The target is the PPC domain-containing protein from Acetivibrio.

Target sequence: MKRYITIKGDIIFKEYNSESWELIIAIYPEDVVPFYMELQLLASELSESFTVSSLNSSLGAIITFKGDGEESRIKLVNKKYKLELNNNDFGVVSMFLLKYYQDSYAPVSHIHIGLAKDDSIKGNGELTILASASAEPISGKEAKRILGID

Starting minibinder sequence: MTDKELEELVDEYAEEIISGLTPEKLGFIDGVAKEVAEEGIIDNAKDFRFEVAYQQAVAGIELYDLTKKQKKALKKKLKKQVKKLLKKFDEEQ

All structures here are computed, and every binding outcome is inferred from them rather than measured.

The first mutant carries Gln56Glu, in helix 3 of the binder, where glutamine hydrogen-bonds to target Tyr36 and lies against Leu98. The substitution is predicted to be beneficial, and this mutant becomes the template, the best design so far and the basis for further changes. Glutamate keeps those contacts and adds a hydrogen bond to target Ser94, probably because a carboxylate can accept bonds from both hydroxyl groups.

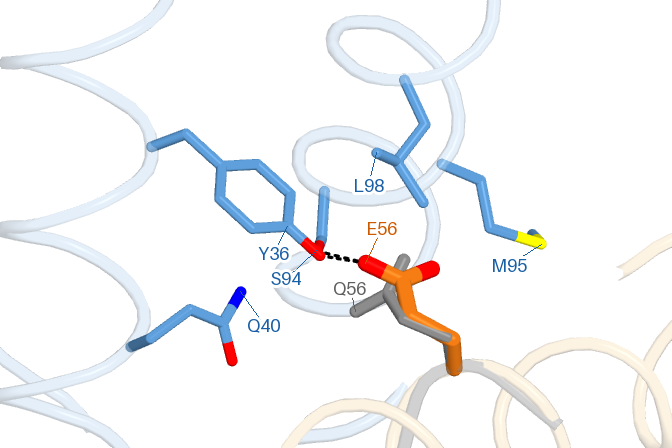
Gln56Glu, with the old side chain in gray, the new one in orange, and target Tyr36, Gln40, Ser94, Met95 and Leu98 in blue. These views use one predicted model apiece and draw its polar contacts as dashes; the description keeps to bonds found in a majority of the models.

Phe48Leu replaces a helix 3 ring that rests on target Gln40 and Leu46. The mutant ranks far lower and is set aside. The model cannot place it on the target with confidence, which suggests that leucine covers too little of the surface under the ring.

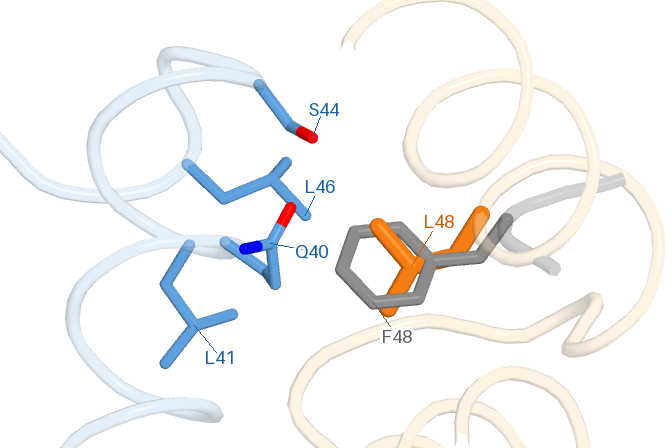
Phe48Leu beside target Gln40, Leu41, Ser44 and Leu46.

In helix 2, Lys25Met changes a side chain that touches target Leu98 and Gln102. It is computed to be strongly favorable and joins the template. Methionine retains both partners and also reaches target Met95 and Lys99, while binder Ala59 loses contact with Met95. The extra packing may help, but the gain could equally come from removing a positive charge near target Lys99.

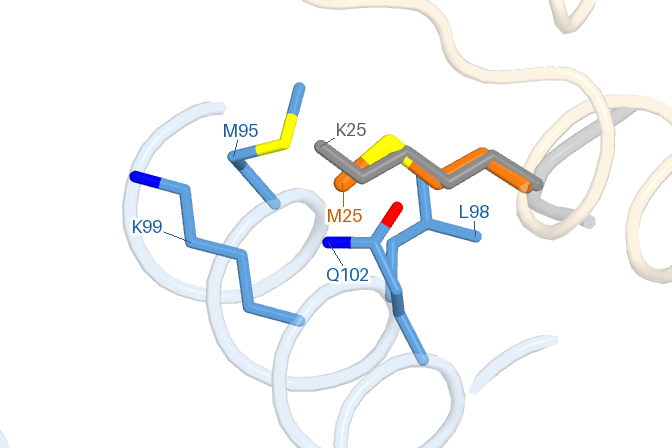
Lys25Met beside target Met95, Leu98, Lys99 and Gln102.

Phe48Ile puts a beta-branched residue in place of the ring over target Gln40 and Leu46. By the model, this mutant is much less likely to bind, so Phe48 stays. As with leucine, no reliable binding arrangement emerges. Hydrophobicity alone seems insufficient here, and the size or flat face of the ring probably matters.

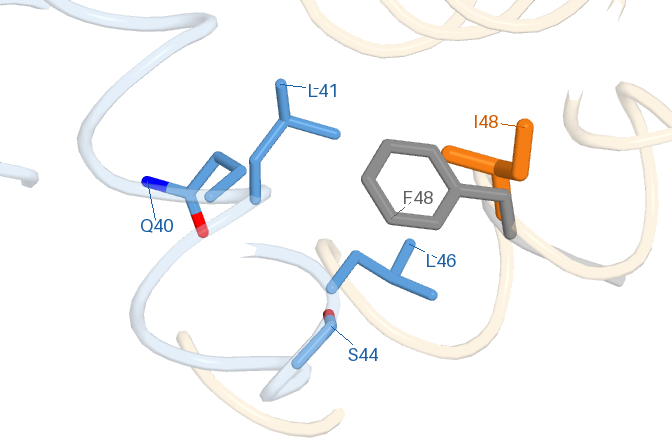
Phe48Ile, overlaid on the template's pose, with target Gln40, Leu41, Ser44 and Leu46.

Ile41Glu alters the loop between helices 2 and 3, where isoleucine meets target Leu41 and Leu46. The substitution is predicted to be severely deleterious and is dropped. The binder adopts a different pose, with its Glu41 against target Met95. A likely cause is the cost of burying a charge against two leucines in the original arrangement.

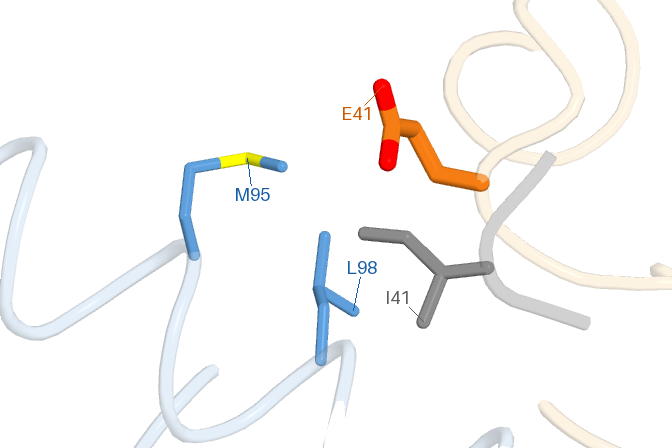
Ile41Glu, with the template overlaid on the new pose, near target Met95 and Leu98.

Leu21Phe enlarges a binder loop residue that only grazes target Met95. The mutant ranks lower, and leucine is retained. The ring finds no lasting partner, and target Met95 loses contact with binder Met25 while gaining it with Glu56. The added bulk may disturb nearby packing without contributing any of its own.

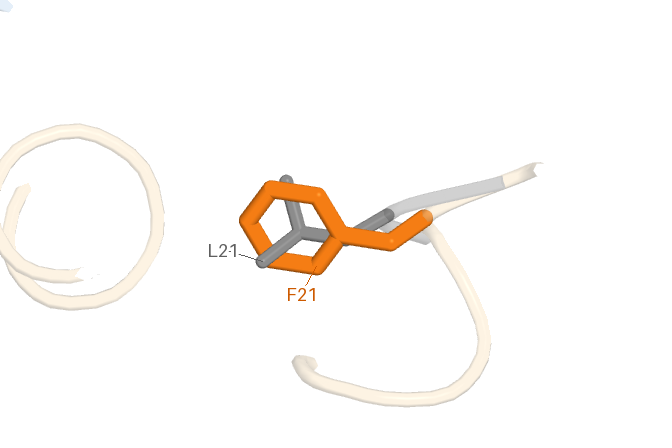
Leu21Phe, with the template overlaid on the new pose and no target residue near enough to draw.

Ile29Phe affects a helix 2 residue that sits against target Tyr36 and Leu98 in the template. The change is computed to be highly unfavorable and is not kept. Phenylalanine touches target Met37 instead, binder Met25 parts from target Met95 and Leu98, and binder Thr22 parts from target Gln102. The ring appears too large for the space, displacing that end of the interface.

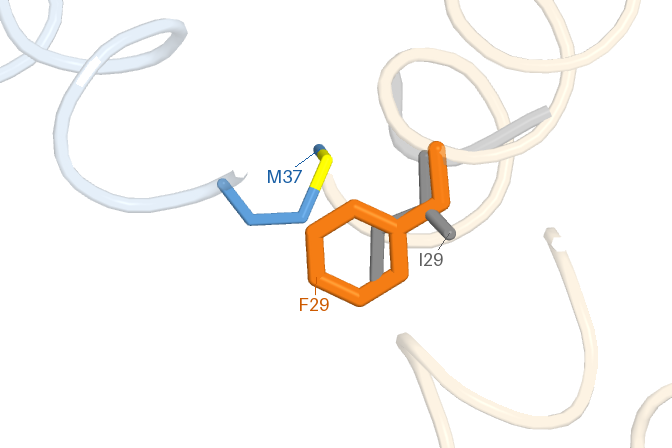
Ile29Phe, with the template overlaid on the new pose, near target Met37.

Val52Leu lengthens a helix 3 side chain in contact with target Tyr36 and Gln40. The model finds this mutant less likely to bind, so valine remains. Leucine keeps only Gln40, and binder Phe48 loses its own contact with that residue. Branching farther from the backbone may crowd the neighboring ring.

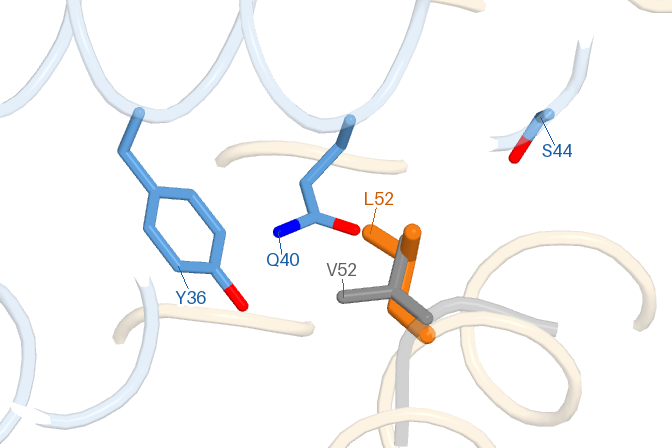
Val52Leu beside target Tyr36, Gln40 and Ser44.

One turn along the same helix, Gln55Arg replaces a residue with no consistent partner on the target. The mutant ranks higher and becomes the template. Arginine hydrogen-bonds to target Gln40, including its backbone, and to Ser44, while lying against Ala43. Its length and multiple donor groups probably let it engage oxygens that glutamine cannot reliably reach.

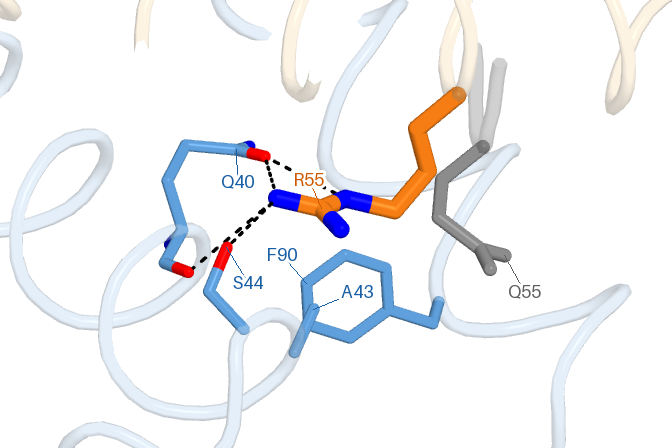
Gln55Arg beside target Gln40, Ala43, Ser44 and Phe90.

Glu51Arg reverses the charge of a helix 3 residue that hydrogen-bonds to target Ser44. The predicted effect is neutral, and the template keeps glutamate. Arginine merely brushes the serine, while binder Ile29 picks up a contact with target Tyr36. The lost bond seems dispensable, perhaps because binder Arg55 also engages that serine.

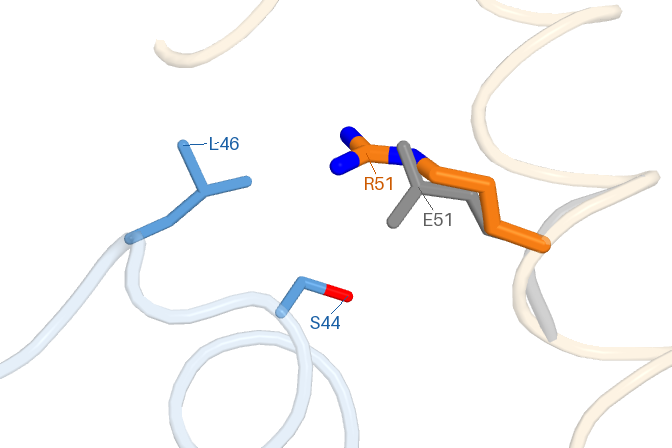
Glu51Arg beside target Ser44 and Leu46.

Gly27Met adds a side chain in helix 2, where glycine makes only marginal contact with target Ile149. The mutant ranks about level with the template and is not adopted. Methionine forms no persistent contact, so the position probably lies outside the working interface.

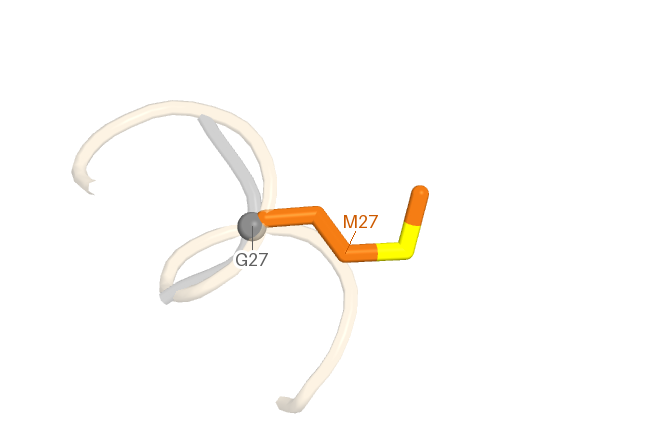
Gly27Met, with no target residue near enough to draw.

In helix 3, Glu62Arg changes a residue that just skims target Asn88. The substitution is computed to be neither favorable nor unfavorable, and the template stands. Arginine settles against target Val92, but this apparently peripheral contact seems to add little.

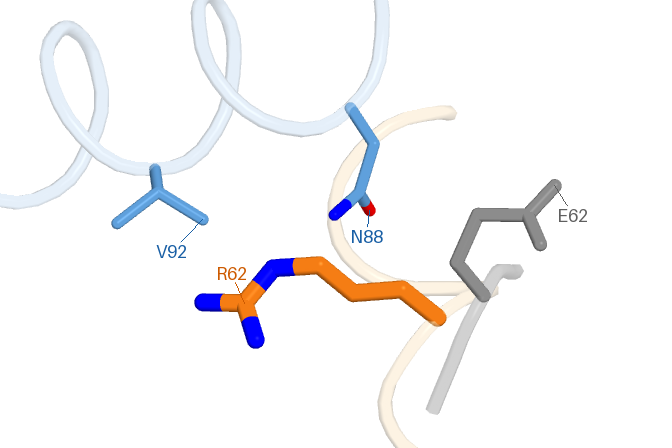
Glu62Arg beside target Asn88 and Val92.

Met25Gln places a polar amide where the binder's methionine touches target Leu98, Lys99 and Gln102. By the model, binding is about as likely as before, and methionine is kept. Glutamine gives up Lys99, retains the other partners and hydrogen-bonds to Gln102. Elsewhere, binder Glu56 gains packing against target Tyr36, and binder Ala59 against target Gly91 and Met95. Since two uncharged residues serve similarly, the earlier gain at position 25 may owe more to losing lysine than to adding hydrophobicity.

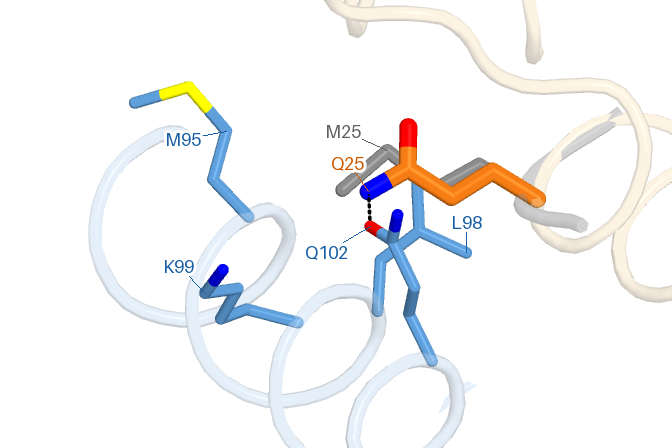
Met25Gln beside target Met95, Leu98, Lys99 and Gln102.

Glu35Gln removes the charge from a helix 2 residue lying on target Met37. It is predicted to be neutral and is not carried forward. Glutamine makes the same contact, and binder Ala59 gains one with target Gly91. Packing on the methionine presumably depends on the shape these side chains share rather than on charge.

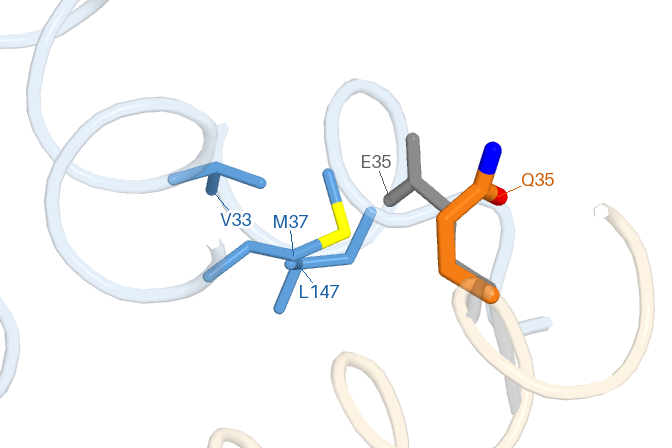
Glu35Gln beside target Val33, Met37 and Leu147.

Ile41Trp brings a large aromatic group to the binder loop position facing target Leu41 and Leu46. The ranking hardly moves, and isoleucine stays. Tryptophan holds both leucines and extends to target Met1 and Arg3. However, binder Glu39 loses its salt bridge to target Arg3, and binder Phe48 separates from target Leu46, so gains and losses may cancel.

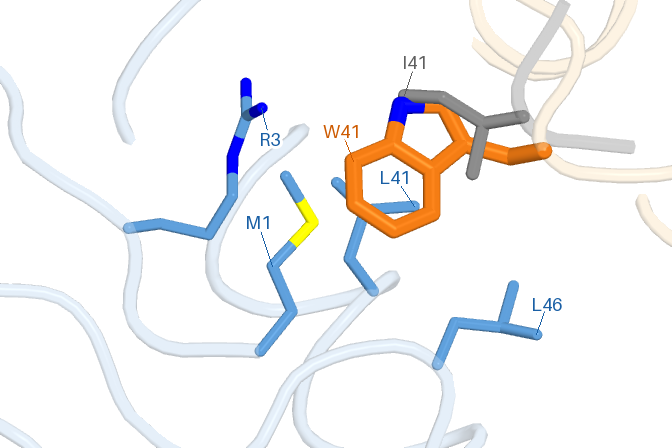
Ile41Trp beside target Met1, Arg3, Leu41 and Leu46.

Val52Met substitutes an unbranched chain for the binder valine against target Tyr36 and Gln40. The predicted result is neutral, leaving the template unchanged. Like leucine, methionine touches only Gln40, so losing the tyrosine contact cannot alone explain leucine's lower rank. Here binder Phe48 stays on target Gln40 and binder Glu56 gains packing against target Tyr36, suggesting that a flexible chain is easier to accommodate.

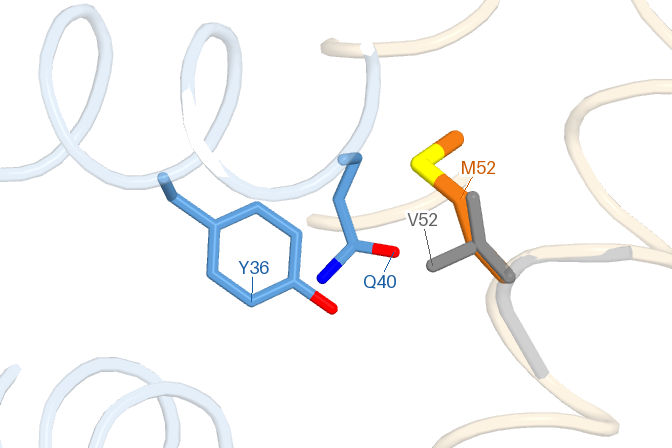
Val52Met beside target Tyr36 and Gln40.

The best design of the series is Lys25Met+Gln55Arg+Gln56Glu. It ranks far higher than the starting minibinder, and its interface is predicted with confidence.

Final sequence: MTDKELEELVDEYAEEIISGLTPEMLGFIDGVAKEVAEEGIIDNAKDFRFEVAYREAVAGIELYDLTKKQKKALKKKLKKQVKKLLKKFDEEQ

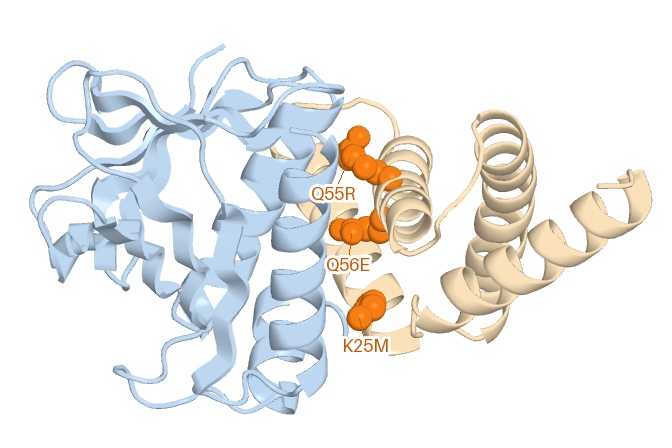
The final complex, with the target in pale blue, the binder in pale orange, and the side chains from Lys25Met+Gln55Arg+Gln56Glu as orange spheres.

For this target, the predictions favor two binder helices that present closely fitted nonpolar side chains alongside well-placed hydrogen-bonding groups. On helix 2, Phe28, Val32 and Val36 cover a patch that includes target Tyr36, Met37, Leu41 and Tyr101, although no mutant tests their importance. Binder position 29 prefers isoleucine to phenylalanine against target Leu98, whereas position 48 prefers phenylalanine over target Gln40 and Leu46. Binder position 41 calls for a hydrophobic residue, with some latitude in size, and position 52 accepts valine or methionine.

Among the polar surroundings, the model favors uncharged methionine or glutamine at binder position 25, near target Lys99 and Gln102. It also favors a long donor, Arg55, facing target Gln40 and Ser44, and an acceptor, Glu56, bridging target Tyr36 and Ser94. The substitutions tried at binder positions 27, 35, 51 and 62 make little predicted difference. The choices to avoid in the binder are lysine at 25, glutamate at 41, smaller aliphatic residues at 48, leucine at 52, and phenylalanine at 21 or 29.